# Side-chain preferences of a nanobody against a bacterial four helix bundle protein

The target is a bacterial four helix bundle protein with the sequence: MTNPDKPFNLELRTLQFSKNTINLCKKLIRDRINFKLIEQLISAATSVGANYREANEALSKKDFLYRMKITRKECKESSYWFELIEEANPANKQEINPLLTESQELRNIFTAIIEKTK

The starting binder is a nanobody (VHH) with the sequence: QVQLQESGGGLVQPGGSLTLSCAASGYTSSLNVMGWFRQAPGKENEGVAAIRVRSGSATYADSVKGRFTISRDNAKDTVYLRMNSLKPEDTAIYYCASSVFEIIVEGGMDYWGQGTQVTVSS

Predicted complex (target, then binder):
């Protein structure tokens, strides 16, 4: 199962994060509270990968850091919306918690990249 | 570990052409990006071009767009920088670099070659 020759692929990881978030949201009860929370969560979570991909088009340090800080912001917002989704959907805690954790890990990874690149 | 070896540098007249090569060896399956940076004496290092290993898509500095082409030989773990319409301001040491991430700025590069000199003068 382990492929030691496979590159670490953060674009793929952020894509998978978006896909997993979408799939989680499809399982949640369809009420007006969840509708509002899901709208916010999907927007933030899918923007992580989109902004990261934009950052990877930059050859200048200034442009890269600008876009990477937005990427990190979207991770922080995703974490916030996951916490609220968890409060509103306690029956789904086991499915939500891994994605909340992933958003925090992604934020930490992007923070490290920002600090390395400064 | 990955090793990068540049070749193809030299002296060329303004308007001339030159192609640089960078051969990667070692654990090259971990690489997501390969690219070229350059440094003229007394100047900061400047990103020139980068190519994404999987998609083949390339990104160029504005100063070289339309004149330089980066390409990759998928079978040989080798990238090329074809430089046309060379100008004196292109004179620099050119460095091959690579990253295990998709990041193409200098600070995101994990491996560096030793550099090859390109001199453009009359």
């Amino acid at each position: 199962m382990t492929n030691p020759d496979k590159p670490f692929n953060l674009e793929l990881r952020t894509l998978q994060f978006s896909k997993n978030t979408i799939n989680l949201c499809k399982k949640l009860i369809r009420d007006r509270i969840n509708f509002k929370l899901i709208e916010q969560l999907i927007s933030a979570a899918t923007s992580v990968g989109a902004n990261y991909r934009e950052a990877n088009e930059a050859l200048s340090k200034k442009d890269f850091l600008y876009r990477m800080k937005i990427t990190r912001k979207e991770c922080k917002e995703s974490s916030y919306w996951f916490e609220l989704i968890e409060e509103a959907n306690p029956a789904n805690k086991q499915e939500i918690n891994p994605l909340l954790t992933e958003s925090q890990e992604l934020r930490n990874i992007f923070t490290a990249i920002i600090e390395k690149t400064k | 570990q990955v090793q990068l070896q540049e070749s193809g540098g030299g002296l060329v007249q303004p308007g001339g052409s030159l192609t640089l090569s960078c051969a990667a060896s070692g654990y090259t399956s971990s690489l997501n990006v390969m690219g070229w940076f350059r440094q003229a004496p007394g100047k900061e290092n400047e990103g020139v071009a980068a190519i994404r290993v999987r998609s083949g898509s390339a990104t160029y500095a504005d100063s070289v767009k339309g004149r330089f082409t980066i390409s990759r030989d998928n079978a040989k773990d080798t990238v090329y920088l074809r430089m046309n319409s060379l100008k004196p301001e292109d004179t620099a040491i050119y460095y091959c670099a690579s990253s295990v991430f998709e990041i193409i700025v200098e600070g995101g590069m994990d491996y560096w070659g030793q550099g090859t000199q390109v001199t453009v003068s009359s």

The site combines helical target residues, including L10, E11, Y52, N56, E57, F64, I113, K116 and T117, with loop residues such as F8, N9, A58 and L59. The nanobody meets it mainly through CDR3, where E102 hydrogen bonds to target L10, E11 and Y52, and I103, I104 and V105 cover a largely hydrophobic surface around target L59, F64 and I113. CDR2 lies beside target N56 and E57, and CDR1 reaches the target's N-terminal loop.

Both chains are numbered sequentially, without an antibody numbering scheme. None of these nanobodies has been made or assayed, and every structure and outcome is computed. Each round introduces a mutation into the working design, the best sequence up to that point.

## CDR3 beside target K116, T117 and F64

In round 1, G107S has a favorable predicted effect on binding. The glycine only grazes target K116 and T117, whereas the serine hydrogen bonds to T117, rests against it, and bonds through its backbone to K116. These gains appear to outweigh losses elsewhere: the hydrogen bonds from binder Y27 and N32 to the target backbone at D5 and F8, and the salt bridge from binder D110 to target K116. G107S enters the working design.

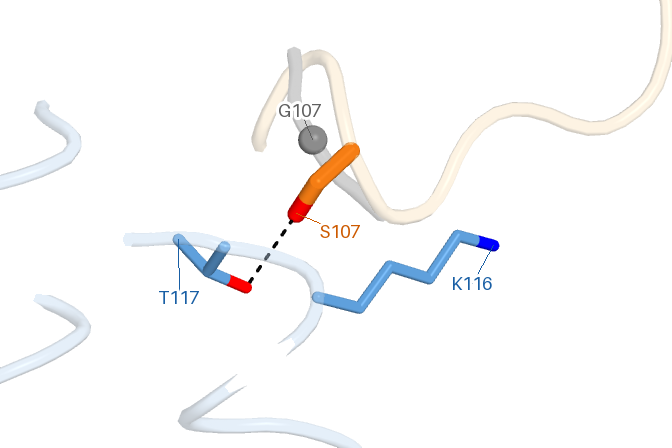
G107S beside target K116 and T117, with the old side chain in gray, the new one in orange and target residues in blue. Throughout, dashed lines are the polar contacts of just the one model drawn; a bond that most other predictions lack is treated as absent in the text.

For round 2, the model suggests that S107E leaves affinity far lower than before. The serine bonds to target K116 and T117, but with glutamate the nanobody has no reliable placement. A longer, charged side chain may not fit here, even with a lysine nearby. Serine stays.

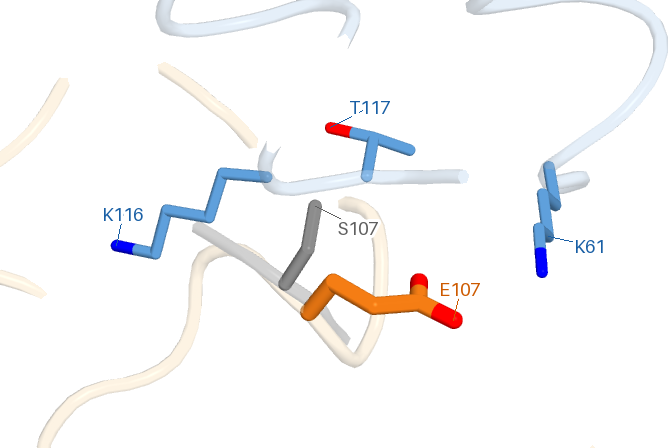
S107E with target K61, K116 and T117.

V105M, in round 3, is expected to make a much worse binder. The valine sits against target L59 and F64, and the methionine variant yields no convincing complex. Both residues are hydrophobic, so the likely difficulty is shape, with a long, flexible chain replacing a compact, branched one. The mutation is discarded.

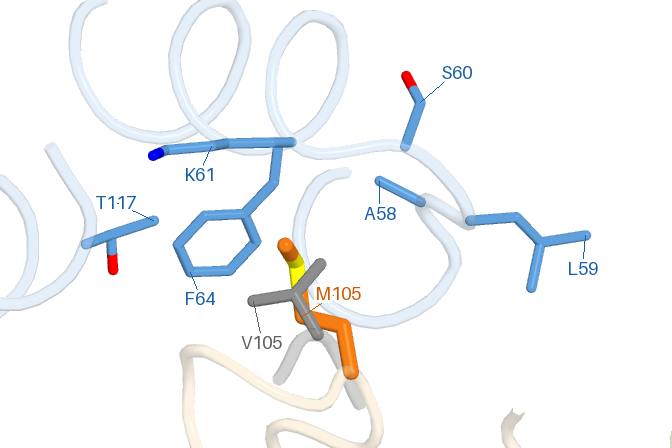
V105M among target A58, L59, S60, K61, F64 and T117.

## CDR2 beside target E57

Set against the working design, the T59N variant of round 4 is predicted to bind more tightly. The threonine hydrogen bonds to target E57 and leans on target L59, while the asparagine both bonds to E57 and lies against it. An amide may suit this acidic neighbor better, although binder R52 also loses its salt bridges to target E11 and E57, so the contacts explain the gain only partly. T59N is carried forward with G107S.

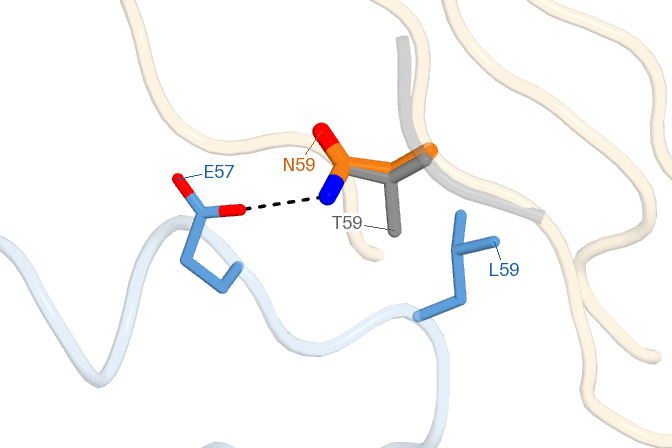
T59N with target E57 and L59.

## Along the CDR3 loop

In round 5, the modelled complex with the V100F variant holds together far less tightly. The valine has no persistent contact with the target, yet phenylalanine leaves the binding mode unresolved. Lost contacts cannot explain this; the ring may crowd its surroundings or distort CDR3. Valine is retained.

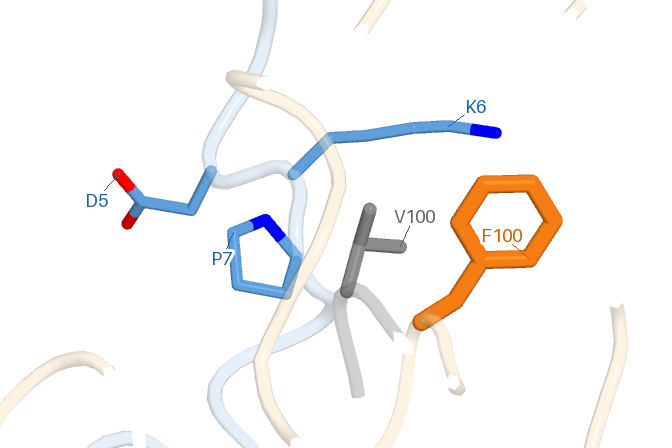
V100F with target D5, K6 and P7.

The I104Y variant of round 6 binds much worse, according to the prediction. Isoleucine nestles against target N56, A58 and L59, and no dependable arrangement emerges with tyrosine. This stretch of the target may accommodate a branched aliphatic group more readily than a rigid aromatic ring. The working design is unchanged.

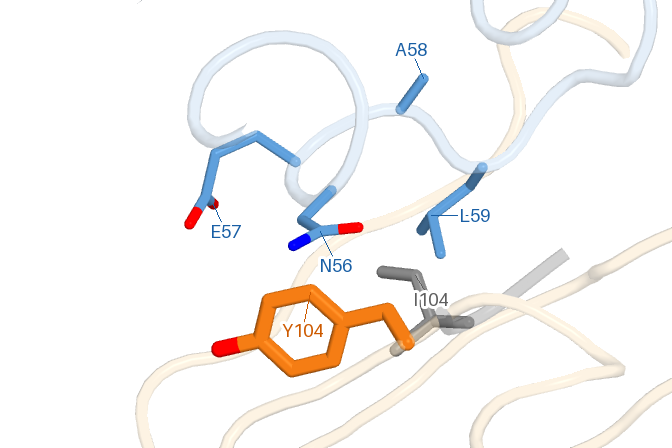
I104Y with target N56, E57, A58 and L59.

Round 7 brings S107Y, whose computed effect is strongly unfavorable. Serine fits closely against target K116 and T117 and hydrogen bonds to both, while the tyrosine variant cannot be positioned with confidence. Tyrosine also has a hydroxyl, but its ring probably holds that group too far out to serve the same purpose. It is not kept.

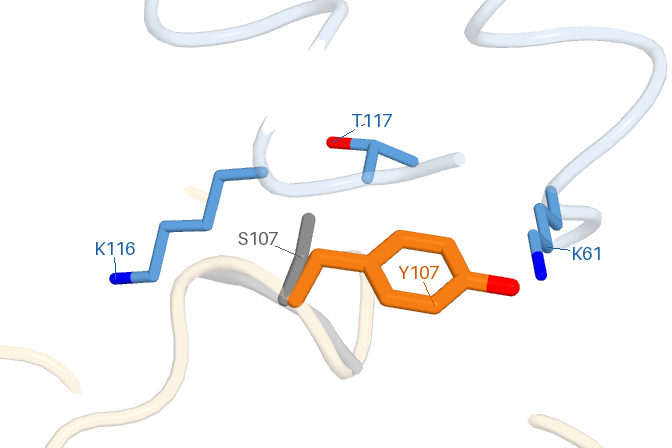
S107Y laid onto the earlier design's pose, with target K61, K116 and T117.

In round 8, the calculation indicates that S107T leaves affinity far lower. Threonine could in principle reproduce serine's hydrogen bonds to target K116 and T117, but no well-defined complex results. Even an added methyl group seems hard to accommodate so near the backbone, and serine remains.

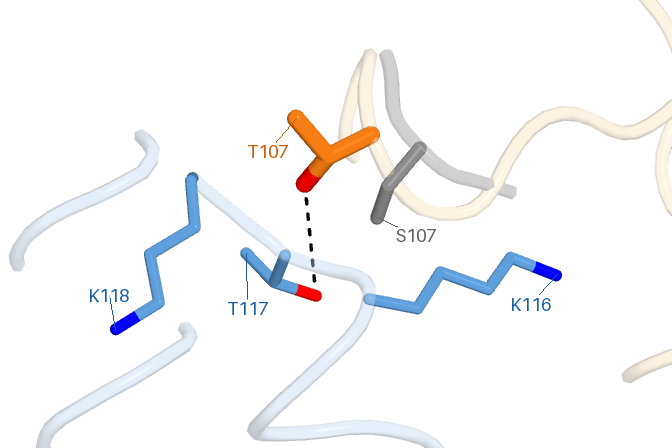
S107T with target K116, T117 and K118.

I103L makes for a much worse predicted binder in round 9. Isoleucine touches target F64 and I113; leucine keeps F64 but exchanges I113 for target Y52 and N56. Binder S107 also stops resting on target K116, though binder R52 regains its salt bridge to target E57. Since the isomers differ only in branching, shape and the reach toward I113 probably matter. Isoleucine stays.

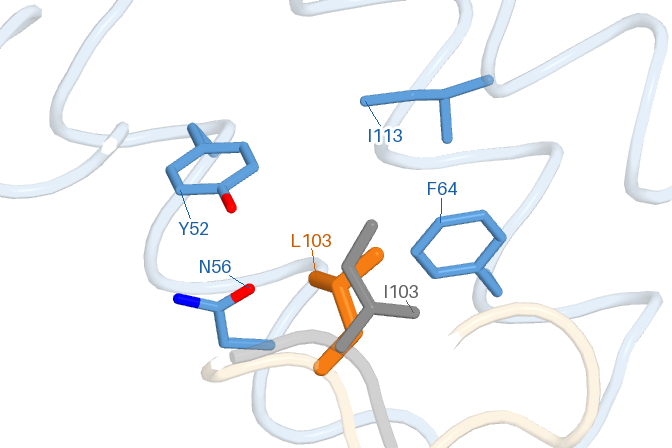
I103L with target Y52, N56, F64 and I113.

## Around target N56 and the N-terminal loop

Compared with the working design, the R52L variant of round 10 is computed to bind far more weakly. This CDR2 arginine donates a hydrogen bond to the backbone of target N56. A leucine side chain cannot do so, which may be why the variant finds no settled position on the target. It is set aside.

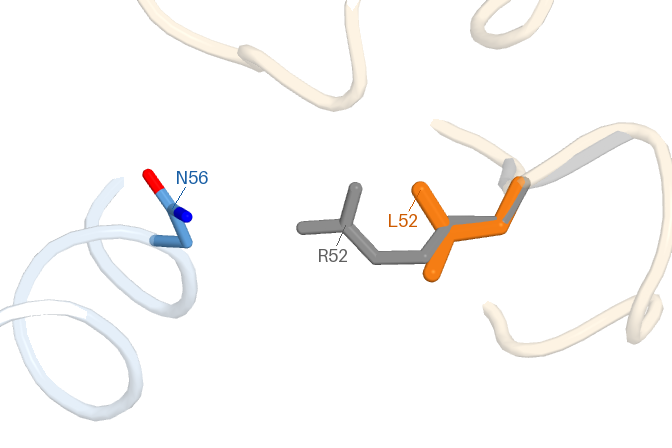
R52L laid onto the earlier design's pose, with target N56.

In round 11, the complex with the F101G variant is predicted to be tighter. The phenylalanine lies against target P7, F8 and L10, whereas glycine merely brushes F8, so the contacts do not account for the gain. Removing the ring, or freeing the backbone, may let neighboring CDR3 residues settle more comfortably. The working design now carries G107S+T59N+F101G.

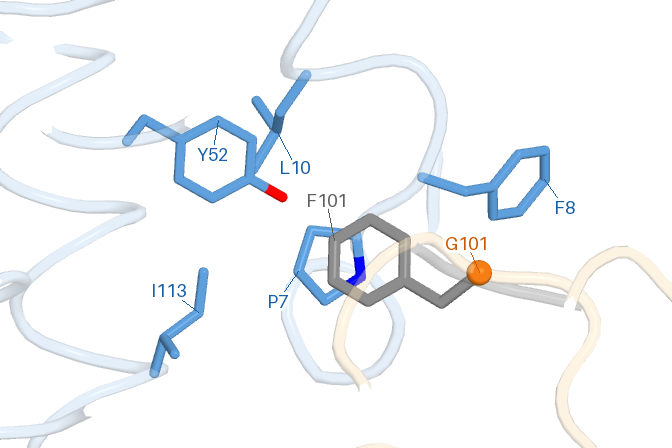
F101G with target P7, F8, L10, Y52 and I113.

The V100L variant of round 12 is expected to bind about equally well. Valine now just skims target F8, and leucine makes no lasting contact, so little changes at the interface. The position seems to tolerate a modest aliphatic substitution, though the contrast with phenylalanine may also reflect the intervening F101G. The working design keeps valine.

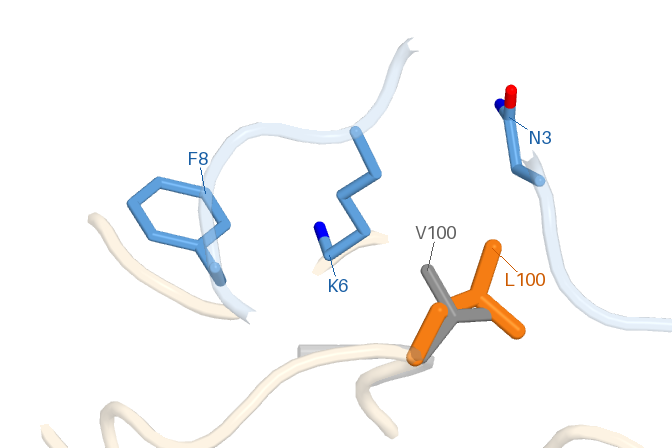
V100L with target N3, K6 and F8.

For N59D, in round 13, the predicted effect is strongly unfavorable. The asparagine lies against target E57 and hydrogen bonds to both its side chain and its backbone; the aspartate variant gives no trustworthy complex. Aspartate is nearly the same size, but it lacks the amide donor and brings a negative charge toward E57, a plausible source of repulsion. Asparagine is retained.

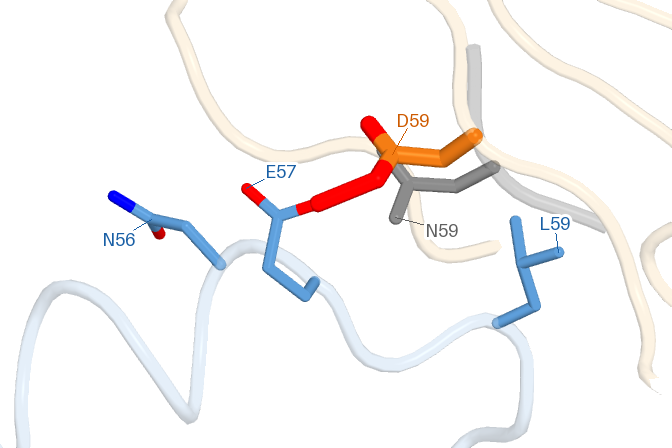
N59D with target N56, E57 and L59.

In round 14, the model suggests that R52S lowers affinity. Serine makes no sustained target contact, so the arginine's bond to the backbone of target N56 disappears, and binder N59 also loses its hydrogen bonds to target E57. Taken with R52L, this implies that the position needs both reach and a donor group, and may steady the rest of CDR2. Arginine stays.

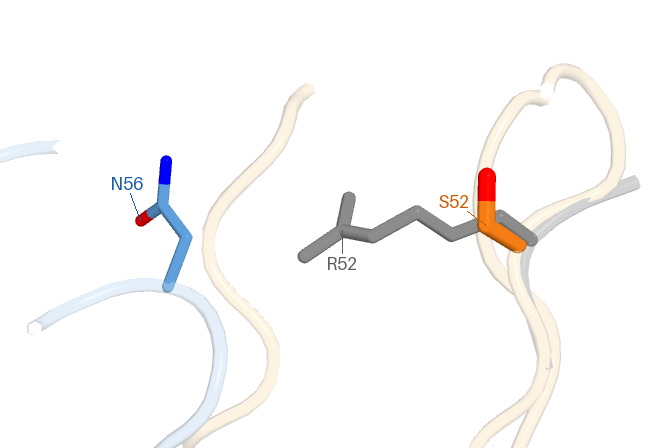
R52S with target N56.

## CDR3 across the helical surface

Round 15 repeats S107T, now alongside F101G, and it makes for a worse predicted binder. This time the complex is defined. Threonine preserves the hydrogen bonds to target K116 and T117 and still rests on K116, but loses serine's close fit against T117. The hydroxyl alone therefore seems insufficient, and the mutation is again dropped.

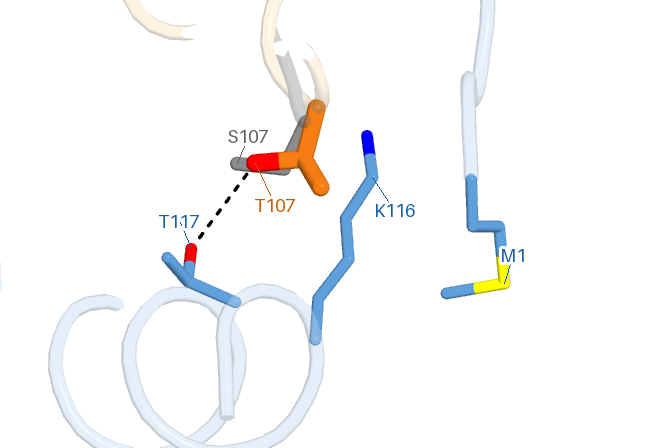
S107T with target M1, K116 and T117.

Relative to the working design, the S107G reversion of round 16 is modelled as binding far more weakly. Glycine has only a glancing contact with target K116, in place of serine's hydrogen bonds and packing with K116 and T117. This agrees with round 1 and suggests that those interactions still matter in the altered loop. Serine is kept.

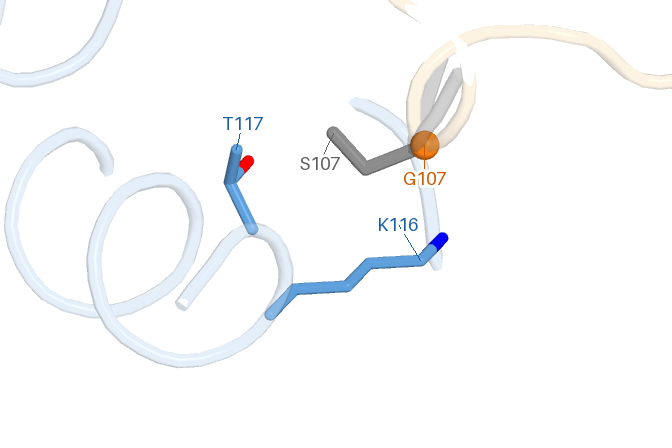
S107G with target K116 and T117.

In round 17, the computed complex with the I104W variant is less tight. Isoleucine contacts target N56, E57, A58 and L59; tryptophan loses A58 but adds a backbone-to-backbone hydrogen bond with N56. Meanwhile binder R52 trades its bond to N56 for a salt bridge with E57, and binder N59 loses its bond to the E57 side chain. As with tyrosine, an aromatic ring seems a poor fit, here apparently disturbing CDR2. Isoleucine remains.

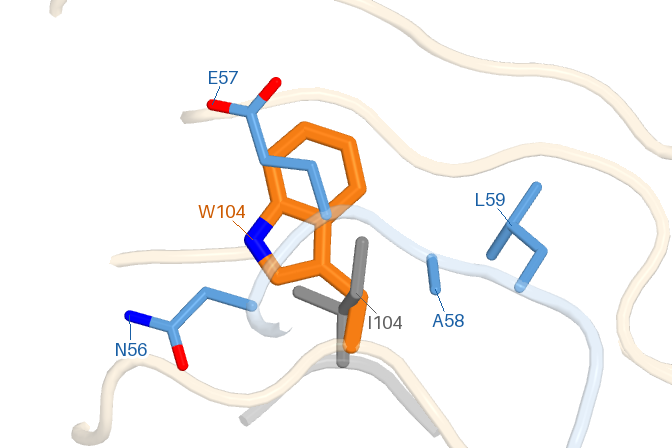
I104W with target N56, E57, A58 and L59.

The S107R variant of round 18 is expected to bind much worse. Where serine tucks against target K116 and T117, arginine leaves the nanobody's placement uncertain. Its positive charge could be unwelcome beside K116, but bulk is the explanation that also covers glutamate, tyrosine and threonine. The mutation is not adopted.

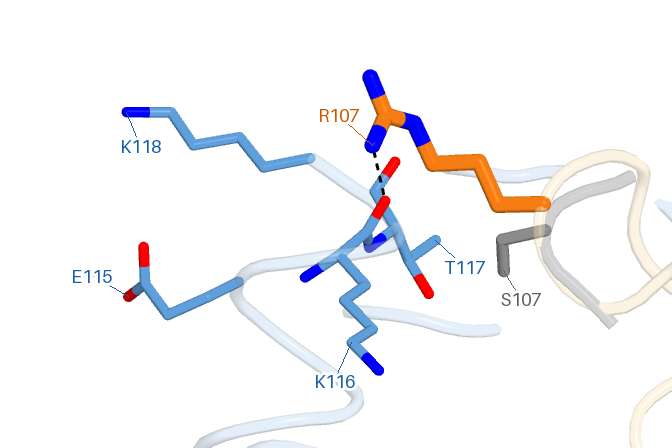
S107R with target E115, K116, T117 and K118.

In round 19, E102W is predicted to be strongly unfavorable. The glutamate fits against target F8, N9, L10, E11 and Y52, hydrogen bonding to Y52 and to the backbone of L10 and E11. Tryptophan makes only faint contact with target F8, N9 and N56. A carboxylate suits the exposed backbone amides at the start of a helix, apparently enough to offset the like charge of E11, and an indole cannot accept those bonds. Glutamate stays.

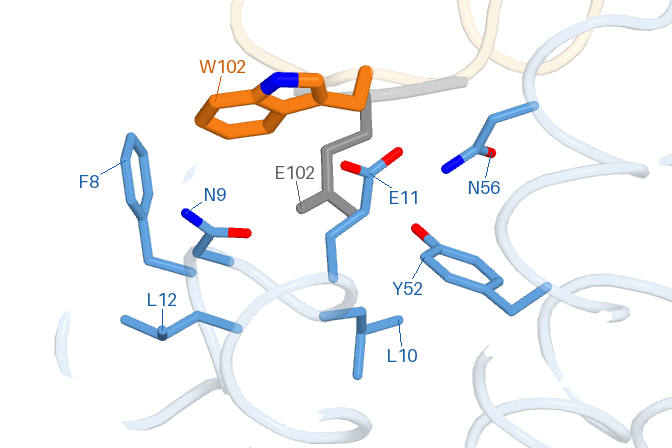
E102W with target F8, N9, L10, E11, L12, Y52 and N56.

## The interface as a whole

The best design carries T59N+F101G+S107 in place of the starting T59, F101 and G107, and is predicted to bind far better than the starting nanobody, with a confidently modelled interface.

Its sequence is: QVQLQESGGGLVQPGGSLTLSCAASGYTSSLNVMGWFRQAPGKENEGVAAIRVRSGSANYADSVKGRFTISRDNAKDTVYLRMNSLKPEDTAIYYCASSVGEIIVESGMDYWGQGTQVTVSS

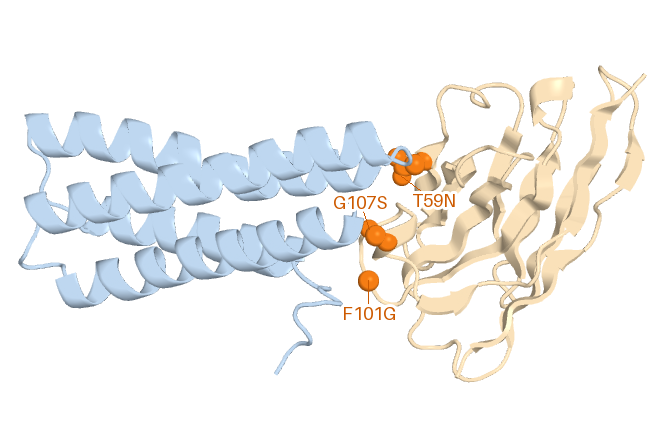
The whole final complex, with the target in pale blue, the binder in pale orange and the side chains that differ from the start as orange spheres.

The predictions favor an interface carried by CDR3. Binder position 102 calls for an acceptor such as glutamate, facing target Y52 and the backbone of L10 and E11. Binder positions 103 to 105 favor β-branched hydrophobic residues: I103 against target F64 and I113, I104 along target N56 to L59, and V105 against target L59 and F64. At binder position 107, serine is preferred to every alternative tried, probably because it can hydrogen bond while fitting closely against target K116 and T117.

In CDR2, the predictions favor hydrogen bond donors, with binder R52 reaching the backbone of target N56 and a neutral amide at binder position 59 facing target E57. Binder D110, in CDR3, adds a salt bridge to target K6, though its contribution is untested. More contact is not always favored, since glycine outperforms phenylalanine at binder position 101.

The binder changes that the predictions advise against are aromatic rings at positions 100, 102, 104 and 107, a negative charge at 59, and shorter or nonpolar replacements for R52. Even conservative mutations such as I103L, V105M and S107T are predicted to weaken binding, which suggests that this target selects for side-chain shape as well as chemical class.